# Mutating a minibinder against a putative HTH-type regulator

The target was a putative helix-turn-helix (HTH) transcriptional regulator from unclassified Candidatus Omnitrophota, possibly a single domain of it.

Target sequence: MSKPSIDPRILERAAKTLKALAHPDRLRIVEELRSRERAVGELTEKLGLAQAIVSKHLAQLKRAGVLESRTDANFRYYSLANPRGMEILNCIKKSCPGGK

Starting binder, 80 residues: DNEKKFKRAFKAAFRKALKEADKYDSLGDLMKAVLNDKDFRKTVKKIAKEEGLSPEEVEDALEEMVKNAGFYAEMFLAAQ

Predicted complex (target, then binder):
């Protein structure tokens, strides 16, 4: 009954997330966002890339679940999505009751 | 197509690492095993070439993820 296993949907999601991060510019974006959320213009300036290129990377990272965004006064801010890794490891080691 | 190849290689590496899942105290250790899998690395570098990326730069990104495996494991496996 209680065997270590992982929901296949989590593995598919993790694979998409990892592929999105196995790109030098996208990994740099994540590293810049570890400290706080940033607007697209800040990221563009820090990476030294055209805004259109940075925006495409941000959309790819958001689609992969790495980032989330919010709009404030016509500016769009990006931040890292919330991690919940300890719960996933518990599901691997034990049955996962589905939390709340 | 490259998403399917990547997914297949990741799943294979993950299943290999899961054989030792009870030995890991953190997602970071599990993720290090996945990221260091030789077959997975070969596939990622091949995909990088096909997408016009430097395989060396992509491998450097993987190494950075290994160095910070706890952070990236939570990002990879906690996203729902």
């Amino acid at each position: 009954m209680s065997k270590p296993s992982i929901d296949p949907r989590i593995l598919e999601r993790a694979a998409k997330t990892l592929k999105a991060l196995a790109h030098p510019d996208r990994l740099r974006i994540v590293e810049e966002l570890r400290s706080r959320e940033r607007a697209v213009g800040e990221l563009t300036e820090k990476l030294g890339l055209a805004q259109a290129i940075v925006s495409k990377h941000l959309a790819q990272l958001k689609r992969a679940g790495v980032l989330e965004s919010r709009t404030d006064a016509n500016f769009r801010y990006y931040s890292l999505a919330n991690p919940r890794g300890m719960e996933i490891l518990n599901c691997i080691k034990k049955s996962c009751p589905g939390g709340k | 197509d490259n998403e399917k190849k990547f997914k297949r290689a990741f799943k294979a590496a993950f299943r290999k690492a899961l054989k030792e899942a009870d030995k890991y105290d953190s997602l970071g250790d599990l993720m290090k095993a996945v990221l260091n899998d030789k077959d997975f690395r070969k596939t990622v570098k091949k995909i990088a070439k096909e997408e016009g990326l430097s395989p060396e730069e992509v491998e450097d990104a993987l190494e950075e993820m290994v160095k910070n495996a706890g952070f990236y494991a939570e990002m990879f496996l906690a996203a729902q």

The site was mostly helical. It ran along the target's I10–K19 stretch, through the A22–H23 loop to L27, V30 and R34, and took in V66, L80 and L89. All structures and binding effects here are model predictions, not experimental findings. Every mutation was made in the binder, on the current lead.

## 1. K11A/Y24Q/L77F

K11A/Y24Q/L77F — predicted call: better. In binder helix 5, L77 had only grazed target I10, A14 and I88. F77 packed against target I10, A14 and G85, with a backbone hydrogen bond to G85. K11A removed a contact with target E12, and binder K7 lost its salt bridge to that residue. Loop position 24 made no lasting contact either way. Fuller nonpolar packing by the ring plausibly helped, though it was not tested alone. All three mutations were carried forward.

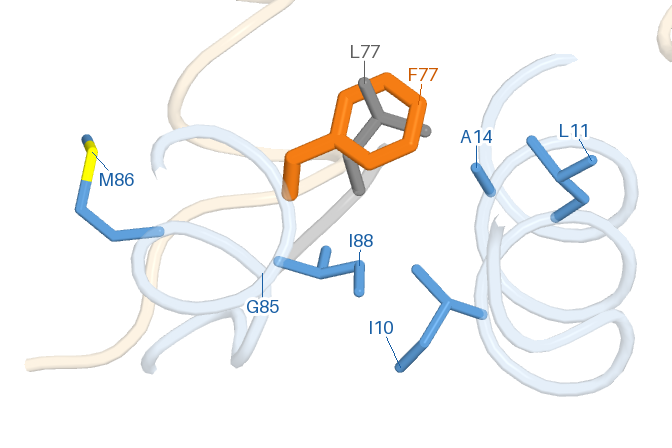
L77F near target I10, A14, G85 and I88, with the old side chain in gray, the new one in orange and target residues in blue. Throughout, dashed lines are the polar contacts of just the one model drawn; the text goes by what most predictions agree on, which may be fewer bonds.

## 2. L35Y

Predicted effect on affinity, L35Y: strongly detrimental. L35, in binder helix 2, had lightly touched target L18, and the variant could not be placed on the target with confidence. A bulky ring with a hydroxyl may not have fitted this nonpolar spot, or may have disturbed the binder's own packing. The lead kept L35.

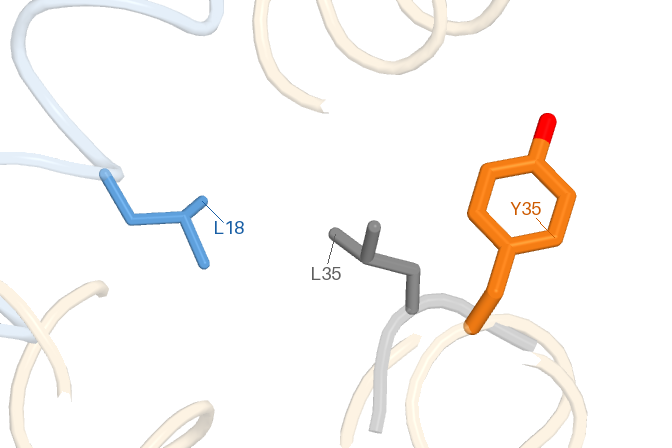
L35Y beside target L18, with the variant laid onto the earlier pose.

## 3. F76L

Relative to the current lead, F76L seemed to favor complex formation in the model. The helix 5 leucine kept the phenylalanine's contacts with target A14, T17 and L18 but did not reach L21. Binder M65 gained packing on target L18, while binder A61 lost target A22. The smaller side chain may have let its neighbors settle around target L18. This variant became the lead.

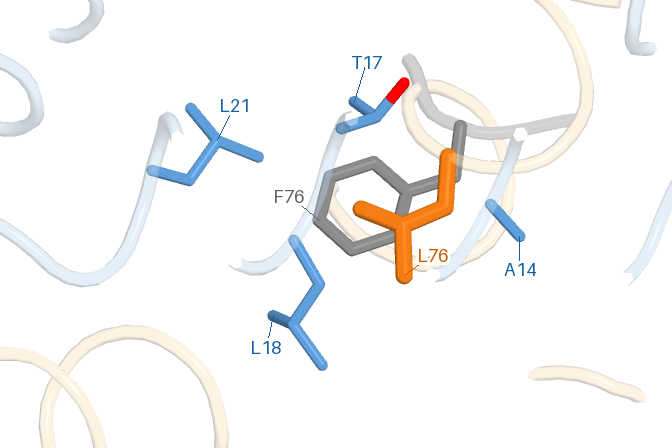
F76L among target A14, T17, L18 and L21.

## 4. F6Y/E57D

F6Y/E57D was predicted to improve binding. In binder helix 1, Y6 retained target L18 and K19 but let go of A15. In helix 4, D57 lay against target P24 as E57 had. Binder A61 gained target A22 and H23, and binder E64 was no longer close to the like-charged target E31. Closer seating and less repulsion could explain the gain, but neither mutation was isolated. Both were kept.

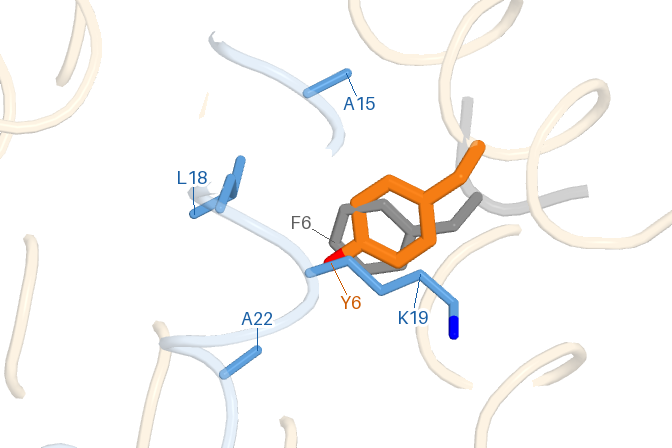
F6Y near target A15, L18, K19 and A22.

## 5. L27P/F71E

L27P/F71E — predicted call: much worse. Binder L27 had packed on target L89, and binder F71 on target V30, R34 and L80. No reliable pose emerged for the variant. Proline could have distorted helix 2, while glutamate put a charge on a largely nonpolar patch, even with an arginine nearby. Both mutations were dropped.

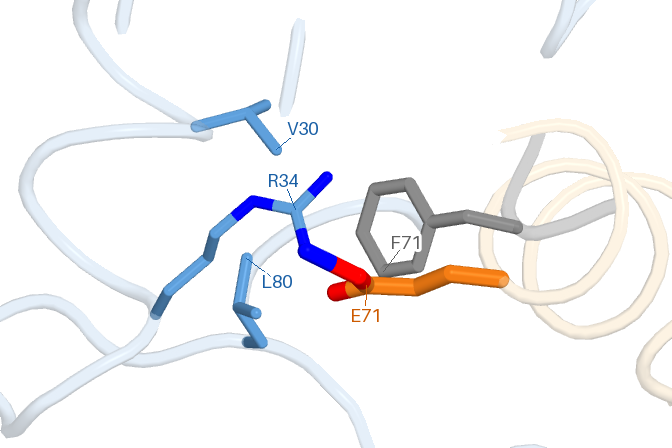
F71E with target V30, R34 and L80.

## 6. L27F/I47Y/M75Y

Expected effect on affinity, L27F/I47Y/M75Y: strongly detrimental. Binder F27 still met target L89, but Y47 in helix 3 lost the isoleucine's faint contact with target K19. Binder Y75 hydrogen-bonded to the backbone of target V66 and A81 and still packed on V66 and L80, yet gave up L21 and V30. Binder E51 switched its salt bridge from target K19 to R26. The larger rings may have shifted the binder, at a cost the new bonds did not repay. The lead was unchanged.

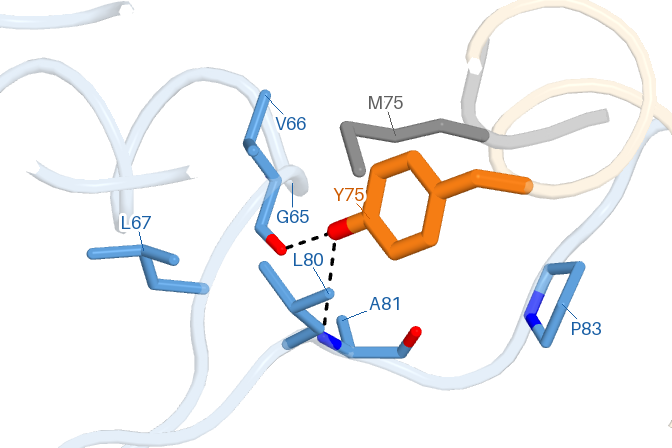
M75Y near target V66, L80 and A81, with the old binder laid onto the new pose.

## 7. D57Y/V58L/L62N

Compared with the current lead, D57Y/V58L/L62N was predicted to disfavor complex formation. All three sat in binder helix 4. Y57 still packed on target P24, but positions 58 and 62 lost their light contact with target A22. Binder E64 again approached target E31. That repulsion and a looser fit at the loop may have outweighed new packing by binder A11 and R15 on target L11. None was retained.

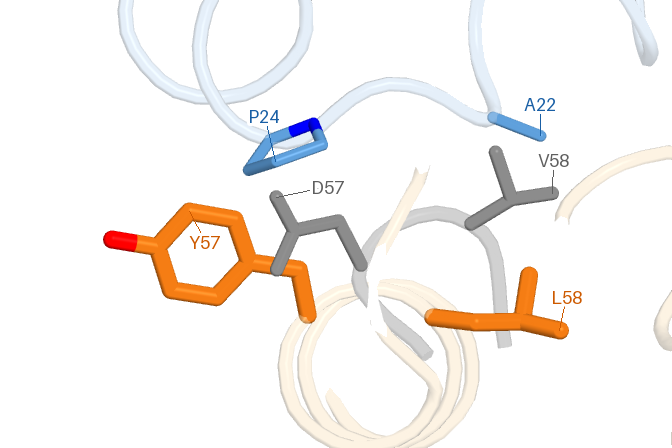
D57Y and V58L near target A22 and P24.

## 8. L35S/F77E/A79V

L35S/F77E/A79V appeared to impair modelled binding severely. In the lead, binder L35 had packed on target L18, binder F77 on target I10 and A14, and binder A79 had brushed target R13. The variant had no trustworthy pose. Serine and glutamate probably left nonpolar surface poorly covered, though the contribution of each mutation was unresolved. The variant was set aside.

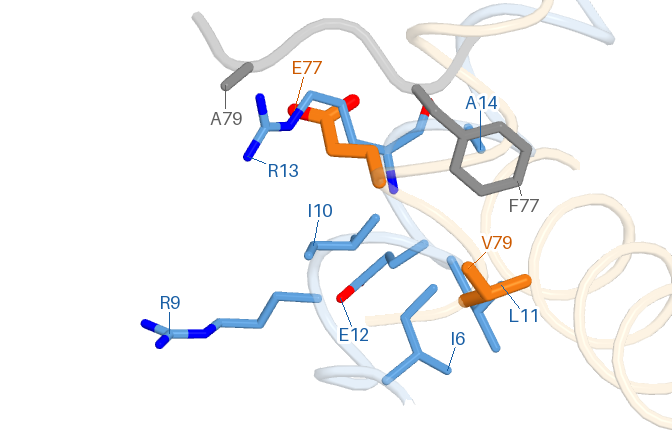
F77E and A79V near target I10, R13 and A14, with the variant laid onto the earlier pose.

## 9. E3D/Y6Q/E64Y

E3D/Y6Q/E64Y — computed call: far worse. The shorter binder D3 lost the salt bridge to target K19, and binder Q6 kept K19 but lost target L18. Binder Y64 stayed on target L27 and added packing and a hydrogen bond with E31. Binder F10 slipped off target L11 and A14. A weakened hold by helix 1 likely outweighed the additions at position 64. The lead stood.

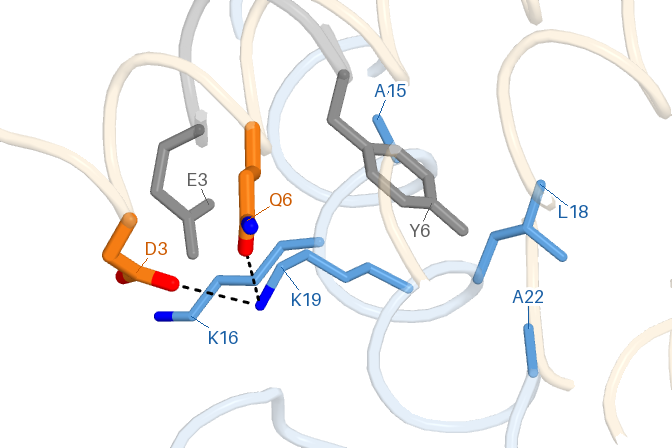
Y6Q and E3D near target A15, L18 and K19.

## 10. Y6F/F10K

Predicted effect on affinity, Y6F/F10K: highly detrimental. Binder Y6 had covered target L18 and K19, and binder F10 had spanned target L11, A14, A15 and L18. The variant's placement was uncertain. Since earlier leads had accommodated F6, the likelier cause was the charged lysine on that hydrophobic face. Neither mutation was adopted.

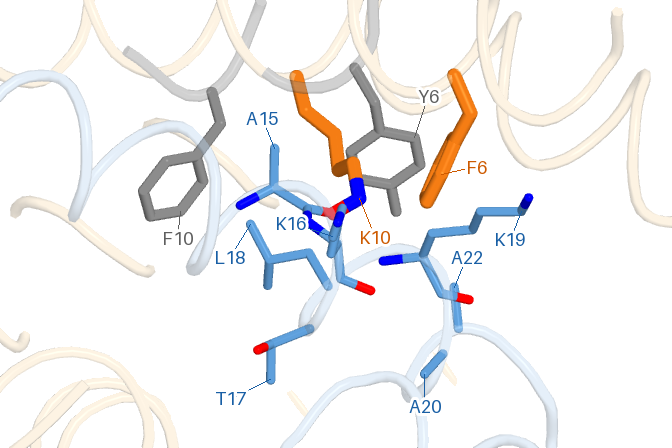
F10K and Y6F near target A15, L18 and K19.

## 11. L18I/L27V/D57I

Against the current lead, L18I/L27V/D57I seemed to strongly disfavor modelled complex formation. Binder L18 had grazed target I92, while binder L27 and D57 had packed on target L89 and P24, respectively. The model found no convincing pose. Each replacement was β-branched, which suits helices less well than leucine does, and valine may also have been too short to reach target L89. All were discarded.

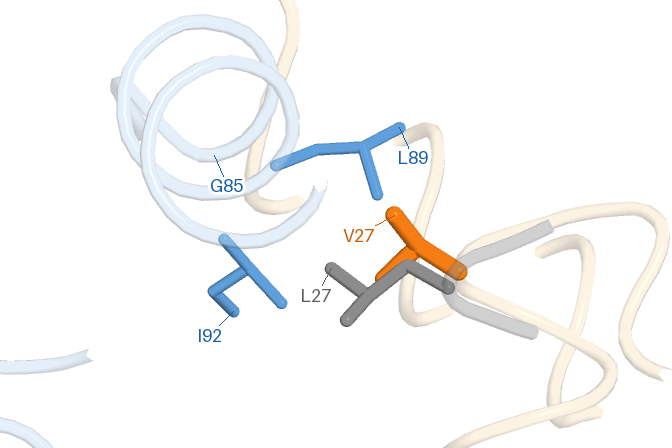
L27V near target G85, L89 and I92, with the variant laid onto the earlier pose.

## 12. A61L/L76F

A61L/L76F was expected to impair binding. Binder L61 met target A22 and H23 as alanine had. The restored F76 added target A14 and L21, but binder F10 lost target A15 and L18, and binder F14 lost target L11. The ring may have crowded helix 1, consistent with the preference for leucine in variant 3, although A61L could also have contributed. The lead kept A61 and L76.

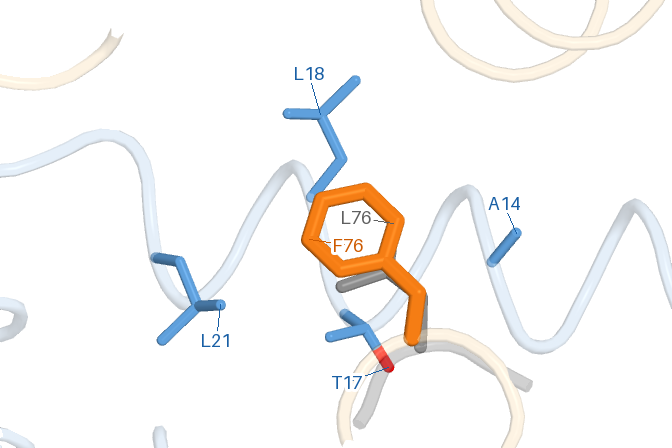
L76F among target A14, T17, L18 and L21.

## 13. Y72F

Y72F — predicted call: no real difference. The helix 5 ring still packed on target L21 and L27, without the hydrogen bond to target E31. The packing apparently mattered more than the hydroxyl, perhaps because water could satisfy the glutamate equally well. Y72 stayed in the lead.

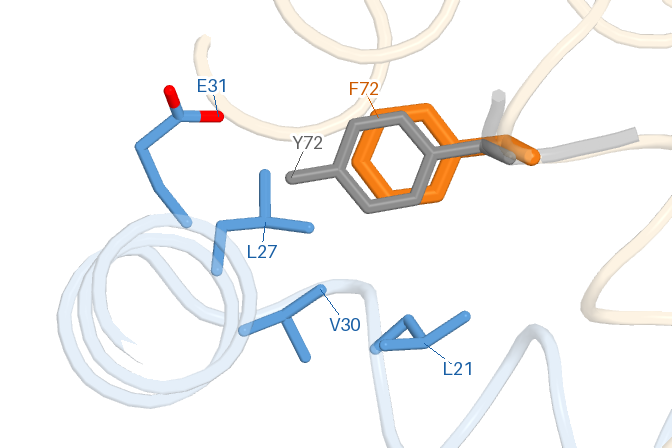
Y72F with target L21, L27, V30 and E31.

## 14. A61S

Effect on affinity, A61S: essentially none expected. Serine in binder helix 4 lay against target A22 and H23 just as alanine had. It was probably small enough to preserve the fit, and its hydroxyl brought no evident benefit. A61 was retained.

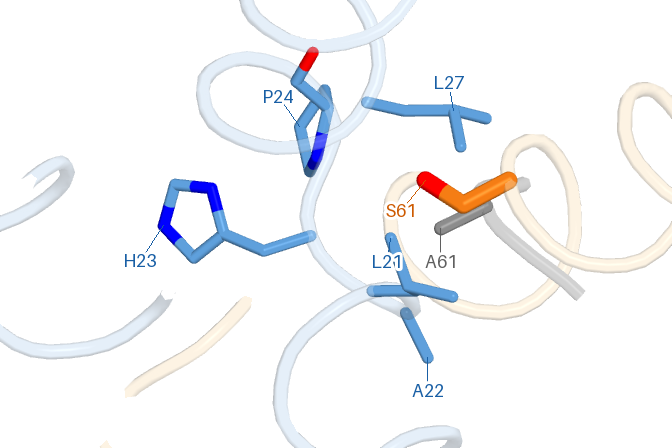
A61S near target A22, H23 and P24.

## 15. D25A

Relative to the current lead, D25A seemed to leave predicted complex formation about the same. Binder loop residue D25 had made a hydrogen bond involving backbone with target K93, whereas alanine made no persistent contact. That peripheral bond apparently contributed little. The lead kept D25.

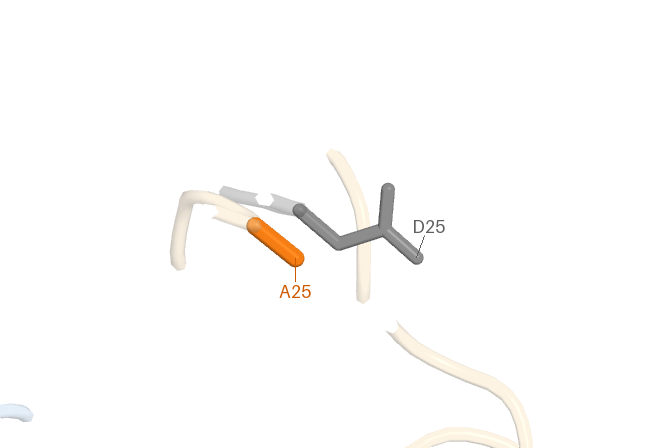
D25A, with no target residue close enough to be drawn.

## 16. L18I/M75N

L18I/M75N appeared to impair predicted binding greatly. Binder I18 packed on target I92, which leucine had only brushed. Binder N75, however, lost the methionine's hold on target L21, V30, V66 and L80. The short, polar amide probably left that hydrophobic pocket unfilled, although L18I was never tested alone. Both mutations were rejected.

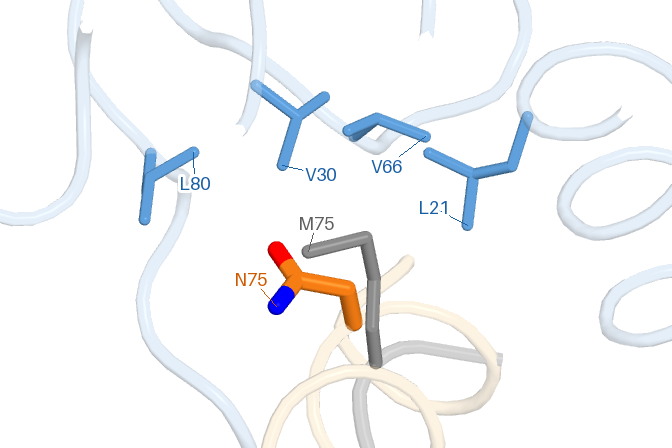
M75N with target L21, V30, V66 and L80.

## The final design

Variant 4 was the best overall, carrying F6Y/K11A/Y24Q/E57D/F76L/L77F. It was predicted to bind far better than the starting design, with a confidently modelled interface.

Final sequence: DNEKKYKRAFAAAFRKALKEADKQDSLGDLMKAVLNDKDFRKTVKKIAKEEGLSPEDVEDALEEMVKNAGFYAEMLFAAQ

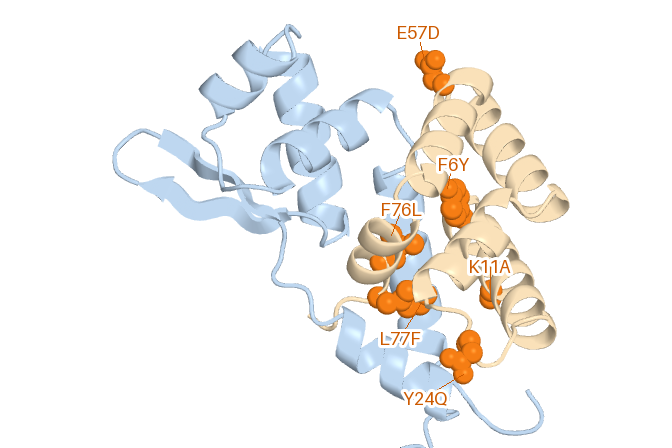
The whole final complex, with the target in pale blue, the binder in pale orange and side chains that differ from the start as orange spheres.

## What this target wants from a binder

The predictions favored well-fitted hydrophobic coverage. Target L18 was the hub, surrounded by binder Y6, F10, L35, F40, M65 and L76. Aromatic rings suited binder positions 6 and 10 on the target's I10–K19 stretch, position 71 over target V30 and L80, position 72 over target L21 and L27, and position 77 over target I10 and A14. Flexible, nonpolar methionine suited position 75, in the pocket by target V66. Leucine was preferred at binder positions 27, 35 and 76.

Around this core, the favored design had glutamates at binder positions 3 and 51 reaching target K19, and a small residue at 61 against target A22 and H23. The hydrogen bonds of binder D25 and Y72 each appeared dispensable.

The predictions argued against charged or small polar residues at the hydrophobic positions, extra bulk at binder positions 35 and 76, proline or valine at 27, and trading packing for hydrogen bonds. Apart from L35Y and F76L, these preferences were inferred from variants with several mutations, so they are less certain for any one position.